Client: The target is the Sigma-70-like protein from Streptomyces.

Target sequence: MTTHKATAERQGRFWVVSIDGLPKGEQNVTQGLTWTEAHDNARDLVSLVLDIEDDPTAYTVELIPGDPAMFKVVREAEEADVAAREAERRRRVAMTRAAKTLVGLGLTQAEAGRMLGVTHQRIAQLAPKAPNKSAKKKPVAAPDRHDVRGGSADASDSPPG

Starting binder: SKGMSPSKQEKLLPIMKRMAIHFRETFGEPSDDDEELQAELKKVYPEMSDKNLKMLVKVINSA

Backbone model:
């Protein structure tokens, strides 16, 4: 696998693209109106110059802005996006482990939900129970508090979040 | 005289024609003096070889 670095410079409305790693004397410059077109044209030029057939696994083109200010901010945005996605993955893993641990320690789904700031239904999704052989166990919870539902409550009037 | 294969030259022509169109749209009418035009092109495409710049001059003059 060969990666060809291609540097794009803004010229009026166009990107002018220079491709590294091509044989000396071969055409190594192309253009595009958009970033995508510039990348696709650079790939086509590499294929043409190196006489490579349709094998996208044989080489790649990495298109980089030549302007250092553009490169810096694009790279920073990409790095931030990657970090945010990994943080969300870690959050989901931690939430699942917390839900399983709390229920495993004997908390009801409702109480585990209150501790984690989610609904009891979400706890049931995160910590699904195996079929239970006996339902004689009772929670060691304090006496029930009065529910907000008294008789004919307006149950359907709560907006979802 | 020396050159890339005829097949490769044929495949390069569409690329050179696109570059000629983009050059005119960006920089206006090219110089009608081939040596001046080649110098202008070298400023825009400093990585191109002189041989390929001369080819681009011919394509621009034909467009």
């Amino acid at each position: 696998m060969t990666t060809h670095k291609a540097t794009a410079e803004r010229q009026g409305r166009f990107w002018v693209v220079s491709i590294d790693g091509l044989p000396k004397g071969e055409q190594n410059v192309t253009q595009g109106l958009t970033w995508t077109e510039a990348h696709d044209n650079a790939r086509d030029l590499v294929s043409l110059v190196l006489d490579i057939e349709d094998d996208p696994t044989a080489y790649t083109v990495e298109l980089i802005p030549g302007d250092p200010a553009m490169f810096k901010v694009v790279r920073e945005a990409e790095e931030a996006d990657v970090a945010a996605r990994e943080a969300e993955r870690r959050r989901r893993v931690a939430m699942t482990r917390a839900a399983k641990t709390l229920v495993g320690l004997g908390l009801t789904q409702a109480e585990a939900g209150r501790m984690l700031g989610v609904t009891h239904q979400r706890i049931a999704q995160l910590a699904p129970k195996a079929p239970n052989k006996s339902a004689k166990k009772k929670p060691v919870a304090a006496p029930d508090r009065h529910d907000v539902r008294g008789g004919s409550a307006d149950a359907s009037d709560s907006p979802p979040g | 005289s020396k050159g890339m294969s005829p097949s490769k030259q044929e495949k390069l022509l569409p690329i050179m024609k696109r570059m000629a169109i983009h050059f005119r749209e960006t920089f206006g009418e090219p110089s009608d003096d081939d040596e001046e035009l080649q110098a202008e092109l070298k400023k825009v495409y400093p990585e191109m070889s002189d041989k390929n710049l001369k080819m681009l001059v011919k394509v621009i003059n034909s467009a």

Consultant: Every structure and effect on binding here is predicted by a model, not measured.

Client: The first candidate makes the binder substitutions I15V, H22N, Y45A and E47I. What do the original residues touch, and what happens?

Consultant: Ile15 only grazes the target. His22 rests against target Phe14, Tyr45 against target Val16 and Val29, and both hydrogen-bond to target Gln31. Glu47 meets target Ser18. The candidate ranks worse than the start, our baseline, and has no reliable placement. Losing the tyrosine ring may uncover a hydrophobic patch, but any of the four could contribute.

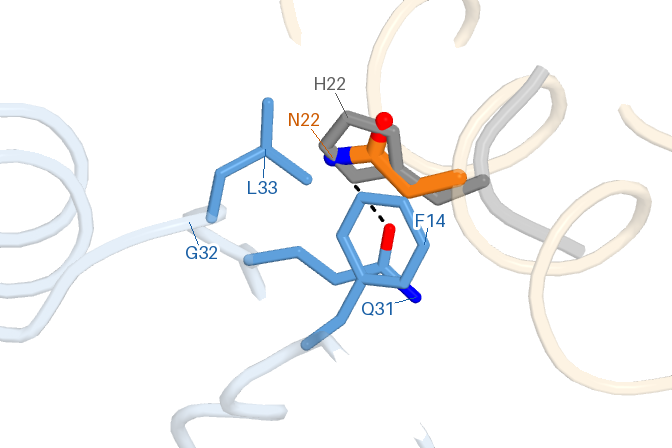
H22N beside target Phe14 and Gln31, with the old side chain gray, the new one orange and target residues blue. Here and below, any dashes link polar atoms that lie close in one sampled model; the discussion ignores those that don't recur across predictions.

Client: What about H22D with Y45R, replacing both rings that bond to target Gln31?

Consultant: The pair is predicted to impair binding. The binder's position becomes uncertain, perhaps because charged groups suit the greasy surface of target Phe14, Val16 and Val29 poorly.

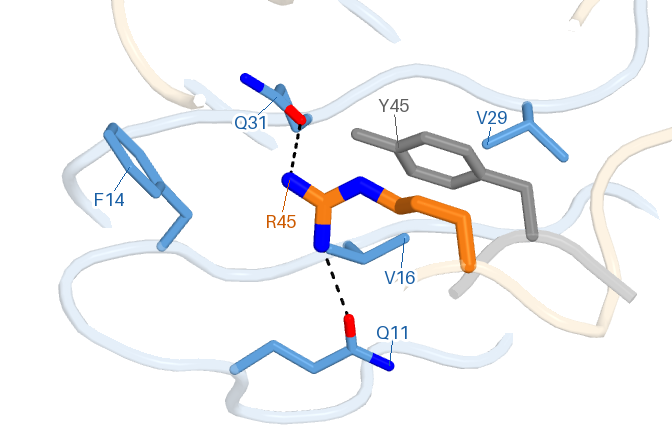
Y45R near target Val16, Val29 and Gln31.

Client: And R18Q with H22V?

Consultant: Arg18 skims target Asn41, while His22 contacts target Phe14 and Gln31. The ranking hardly moves, so the baseline stays. Val22 keeps both neighbours without the hydrogen bond, and Gln18 adds a backbone hydrogen bond to target Gln31. Histidine seems dispensable here.

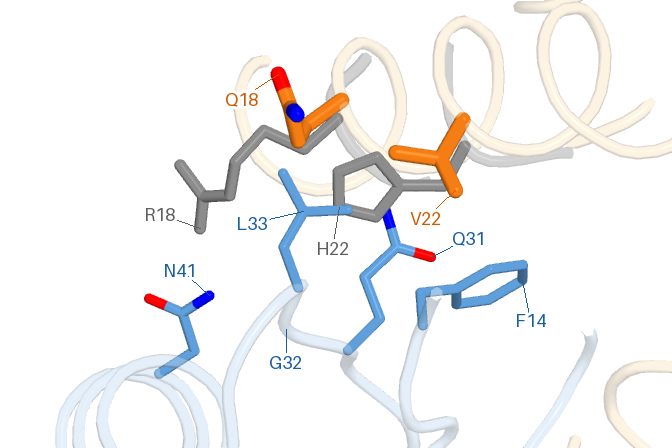
H22V and R18Q with target Phe14, Gln31 and Asn41.

Client: What does R18Q do alone, given arginine's faint contact with target Asn41?

Consultant: Predicted binding is about the same, and it is not kept. Gln18 lies against target Gln31 with a backbone hydrogen bond, and binder Glu25 gains a salt bridge to target Arg13, yet these contacts bring no evident benefit.

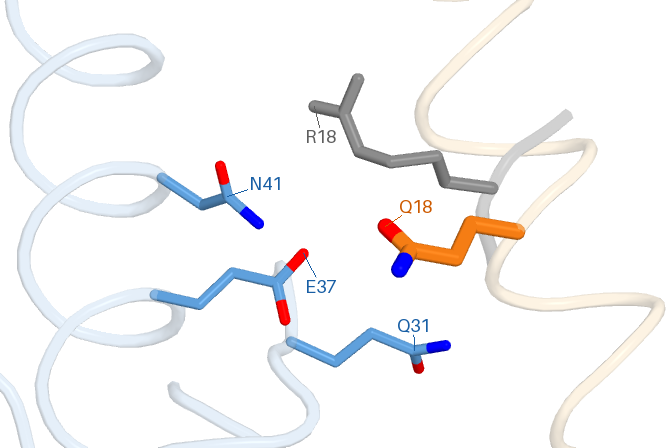
R18Q near target Gln31, Glu37 and Asn41.

Client: How about M16F with H22N, both in the first helix?

Consultant: Met16 just reaches target Gln27, and His22 sits against target Phe14 and Gln31. This candidate ranks better and becomes the baseline. Phe16 settles against target Gln27, while Asn22 keeps histidine's neighbours without its hydrogen bond. Binder Phe27 and Met48 gain contacts with target Phe14 and Gln27, respectively. The rigid ring at 16 may fit more snugly, though neither substitution is tested alone.

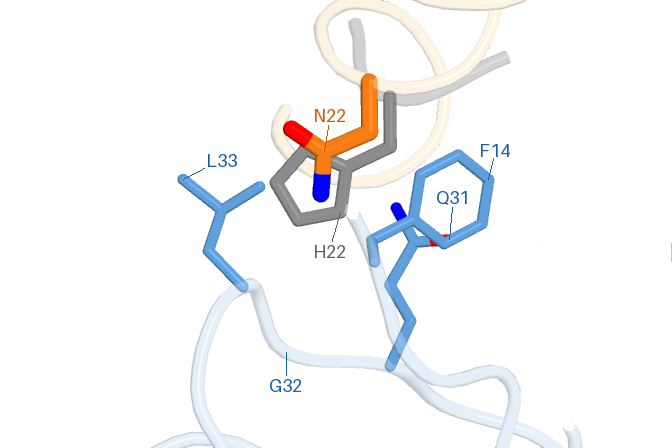
H22N with target Phe14, Gln31 and Leu33.

Client: Next, G3H, K11W, F16Q and M48R?

Consultant: Gly3 has no lasting target contact. Lys11 touches target Leu48, Phe16 target Gln27, and Met48 target Gln27 and Val29. By the model, this candidate is far less likely to bind, with no dependable pose. Making two hydrophobic contact residues polar is a plausible cause, as is tryptophan's bulk.

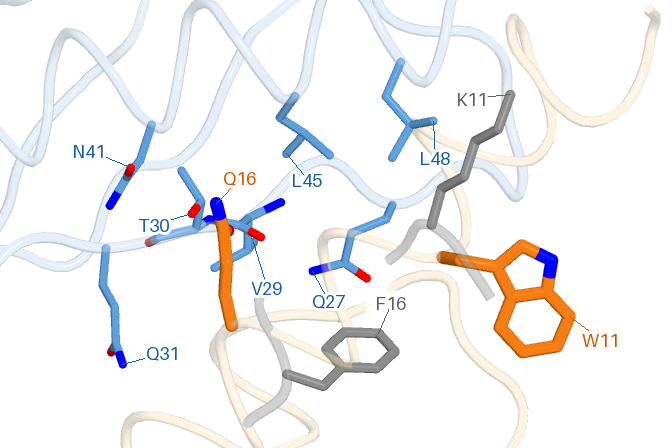
K11W and F16Q laid onto the earlier design's pose, near target Gln27 and Leu48.

Client: What follows from K8V, R18K, E25D and M48I?

Consultant: Lys8 forms a salt bridge with target Glu26 and hydrogen-bonds to the backbone of target Val49. In this baseline Arg18 bonds to target Gln31 and Glu37, Glu25 brushes target Arg13, and Met48 lies against target Gln27 and Val29. The set ranks worse and cannot be placed confidently. Valine cannot make Lys8's polar links, which may be part of the cost.

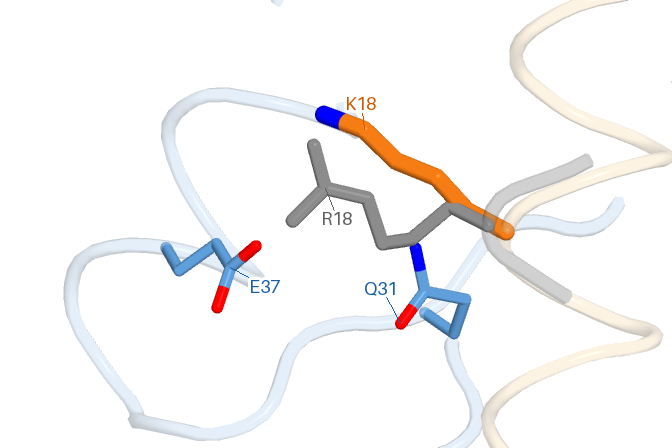
R18K beside target Gln31 and Glu37.

Client: And N22Y, where asparagine touches target Phe14 and Gln31?

Consultant: It ranks about level, so Asn22 stays. Tyrosine also reaches target Leu33, but binder Phe27 loses target Phe14 and binder Met48 loses target Gln27. The gain and losses may cancel.

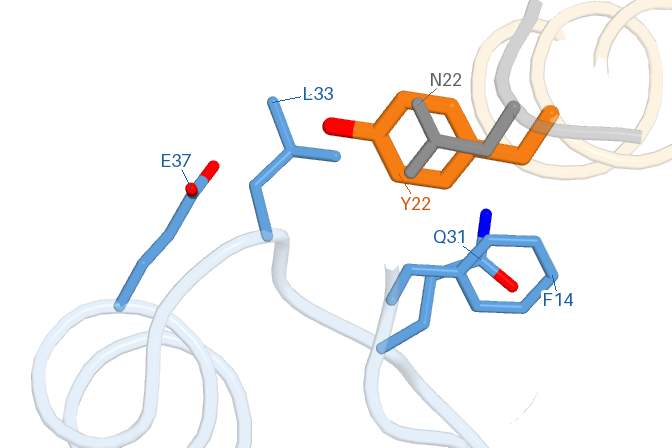
N22Y near target Phe14, Gln31 and Leu33.

Client: What about Y45H and M48Q in the binder's loop?

Consultant: Both original residues cover target Val29, with Tyr45 also meeting target Val16 and Met48 target Gln27. The substitutions are predicted to impair binding. No trustworthy pose emerges, but more polar side chains probably cover those valines less well.

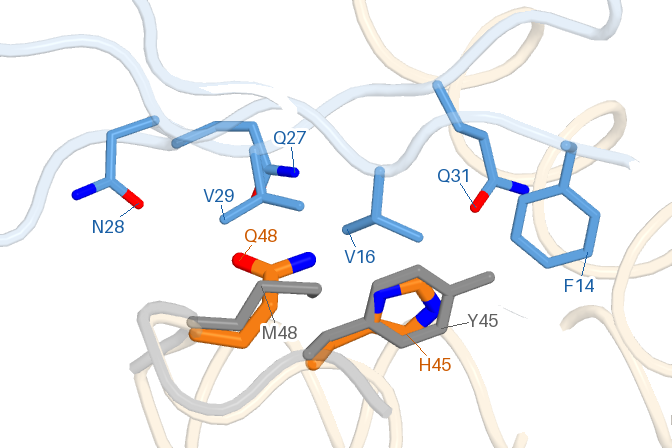
Y45H and M48Q with target Val16, Gln27 and Val29.

Client: Binder Pro46 has no persistent contact with the target. How does P46S fare?

Consultant: It is predicted to improve binding and joins the baseline. Ser46 makes no persistent contact either. Elsewhere, binder Met19 gains target Val29 and Thr30, while binder Asn52 loses its packing against target Gln27. Removing proline's backbone constraint may let the binder settle differently, an indirect effect.

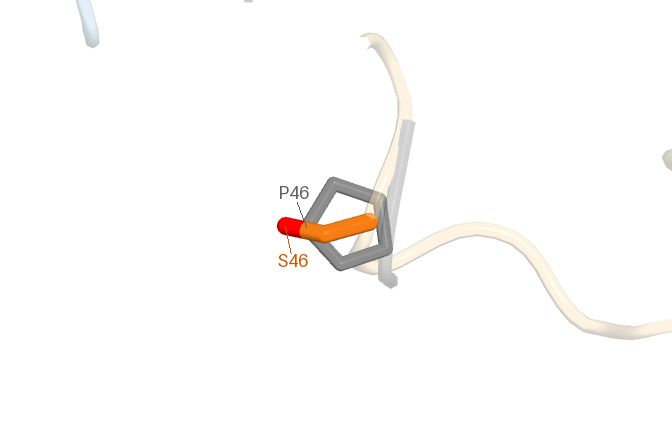
P46S, with no target residue close enough to draw.

Client: And R18Q together with E47K?

Consultant: Arg18 now grazes target Gln31, and Glu47 rests on target Ser18. The model finds binding about equally likely, so neither is kept. Gln18 makes a backbone hydrogen bond to target Gln31, and Lys47 makes one to target Asn28 while retaining target Ser18. Apparently these bonds add little.

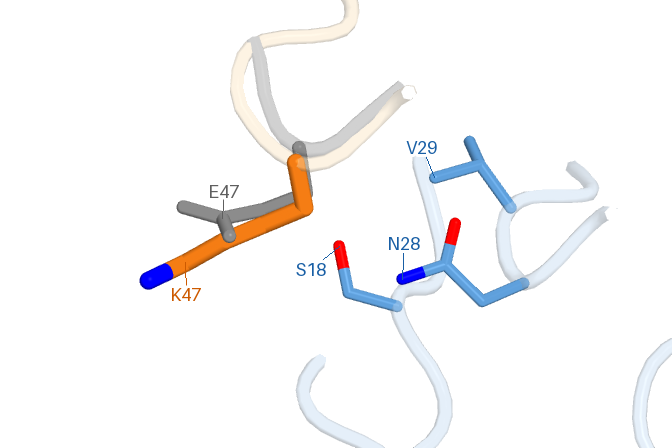
E47K near target Ser18, Asn28 and Val29.

Client: What happens with L12Q, R18L, F27Y and Y45M?

Consultant: Leu12 nestles against target Gln27 and Leu48, and Arg18 skims target Gln31. Phe27 touches target Phe14, and Tyr45 spans target Phe14, Val16 and Val29. This ranks far worse, leaving the pose unresolved. A polar residue at 12 and a missing ring at 45 could disrupt two hydrophobic patches at once.

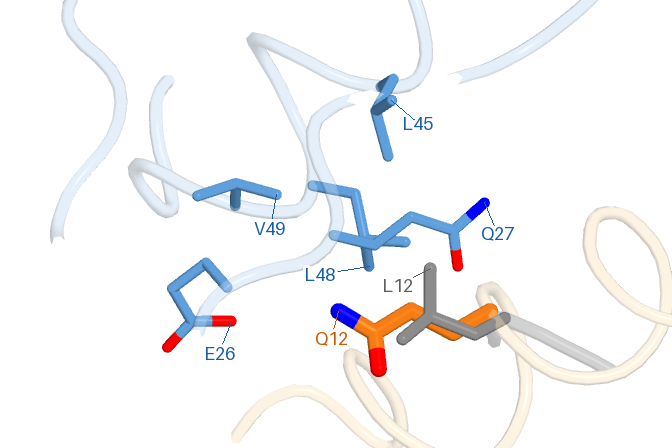
L12Q near target Gln27 and Leu48.

Client: How about G3N with E47K? Gly3 has no steady partner, and Glu47 meets target Ser18.

Consultant: The ranking is essentially unchanged, and the baseline stands. Asn3 finds no partner, and Lys47's backbone hydrogen bond to target Asn28 again seems to matter little.

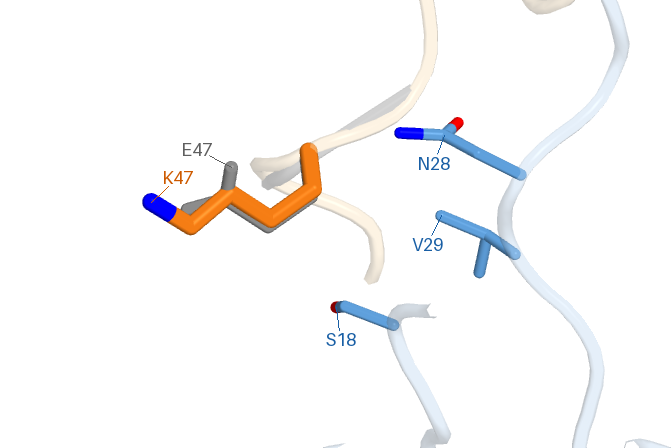
E47K beside target Ser18 and Asn28.

Client: And R18Q, E47K, I60A and A63L?

Consultant: Arg18 lightly touches target Gln31 and Glu47 contacts target Ser18, while Ile60 and Ala63, at the binder's C-terminal end, have no stable target contacts. The model finds this candidate more likely to bind, and all four enter the baseline. Gln18 leans on target Gln31, Lys47 adds its backbone bond to target Asn28, and binder Glu25 pairs with target Arg13, though binder Met19 and Phe27 lose contacts. Since R18Q with E47K is neutral, I60A, A63L or both probably contribute. Neither engages the target, so the contacts do not explain how.

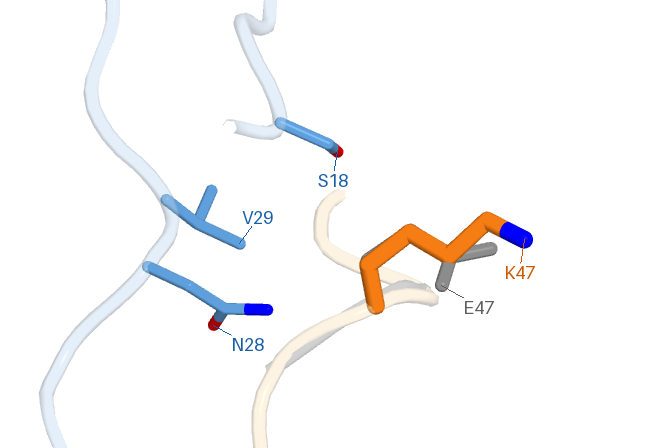
E47K with target Ser18, Asn28 and Val29.

Client: What of F16L, E25D, V44L and Y45W?

Consultant: Phe16 contacts target Gln27, Glu25 pairs with target Arg13, Val44 meets target Gln11, and Tyr45 covers target Phe14, Val16 and Val29. The set is predicted to impair binding greatly. Leu16 scarcely reaches its partner, the shorter Asp25 loses the salt bridge, and Leu44 shifts to target Val16. Trp45 keeps tyrosine's neighbours. Lost reach in the first helix or added bulk at 44 and 45 could be responsible.

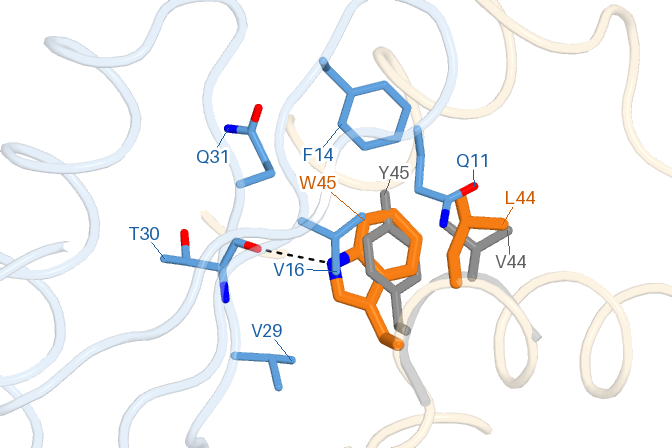
Y45W and V44L near target Gln11, Phe14, Val16 and Val29.

Client: And V44E with Y45S, where valine meets target Gln11 and tyrosine covers that hydrophobic patch?

Consultant: Binding becomes far less likely by the model, which settles on no clear arrangement. Serine is probably too small to cover the patch, and glutamate puts a charge beside it.

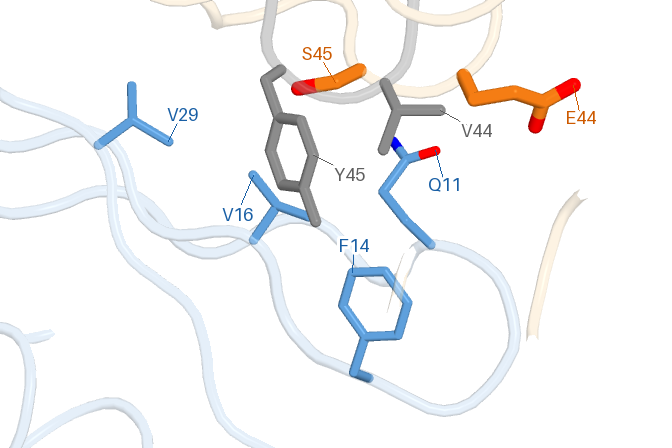
Y45S and V44E with target Gln11, Phe14, Val16 and Val29.

Client: How does V44Y with K47H compare?

Consultant: Val44 touches target Gln11, and Lys47 target Ser18 and Asn28. The candidate ranks far worse. His47 preserves lysine's contacts and Tyr44 adds target Val16, but binder Asn22 loses a hydrogen bond it has in this baseline to target Gln31. Binder Thr26 and Lys8 also lose packing against target Phe14 and Val49, respectively. The larger residue at 44 may nudge the first helix out of place.

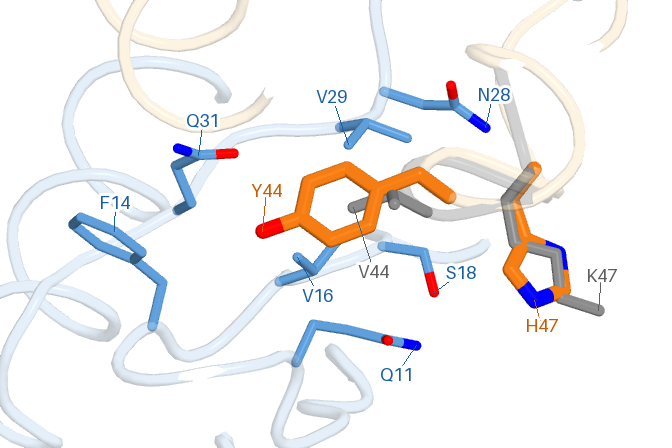
V44Y and K47H near target Gln11, Val16, Ser18 and Asn28.

Client: Binder Phe27 now only brushes target Gln11 and Phe14. What does F27W do?

Consultant: It is predicted to impair binding. Trp27 makes fuller contact with target Gln11, but binder Lys8 and Gln18 lose packing against target Val49 and Gln31, respectively. Accommodating the bigger ring may shift the helix.

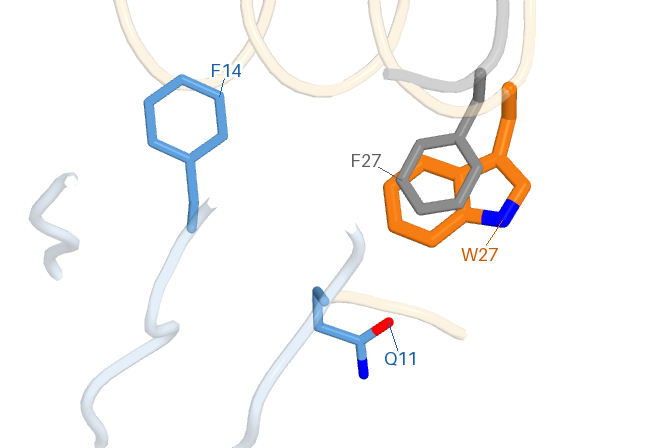
F27W beside target Gln11 and Phe14.

Client: And E35D, at a second-helix position with no regular target contact?

Consultant: It ranks about the same and is not adopted. Asp35 also stays off the interface, which likely explains the indifference, although binder Lys8 loses its packing against target Val49.

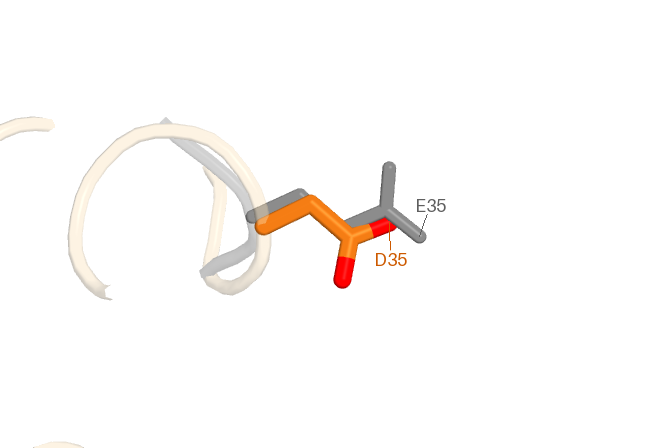
E35D, with no target residue near enough to show.

Client: Which design comes out best overall?

Consultant: The one carrying M16F, R18Q, H22N, P46S, E47K, I60A and A63L. It ranks far better than the start, and its interface is predicted with confidence.

Final binder: SKGMSPSKQEKLLPIFKQMAINFRETFGEPSDDDEELQAELKKVYSKMSDKNLKMLVKVANSL

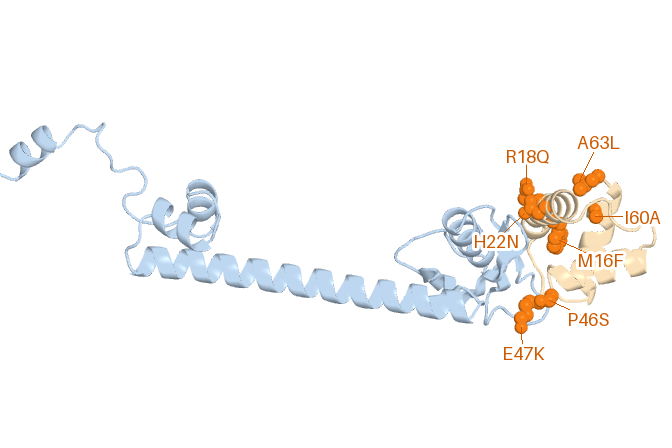
The whole final complex, with the target pale blue, the binder pale orange and side chains that differ from the start as orange spheres.

Client: So what does this target want from a binder?

Consultant: The predictions favor hydrophobic cover over target Phe14, Val16 and Val29, supplied by binder Tyr45, Met48, Met19 and Thr26. Every candidate replacing Tyr45 or Met48 ranks worse, though always alongside other substitutions.

Along the first helix, they favor a positive Lys8 by target Glu26, Lys11 and a nonpolar Leu12 against target Leu48, an aromatic Phe16 against target Gln27, and an acidic Glu25 long enough to reach target Arg13. Binder positions 18 and 22, near target Gln31, are more tolerant: arginine or glutamine serves at 18, and histidine, asparagine, valine or tyrosine at 22. Position 47 accepts either charge. Residues outside the interface count too, with serine preferred over proline at 46.

The predictions argue against small or charged replacements for Tyr45, polar ones at 12, 16 and 48, and extra bulk at 27 or in place of the compact Val44. A larger side chain can gain a local contact while the design as a whole ranks worse.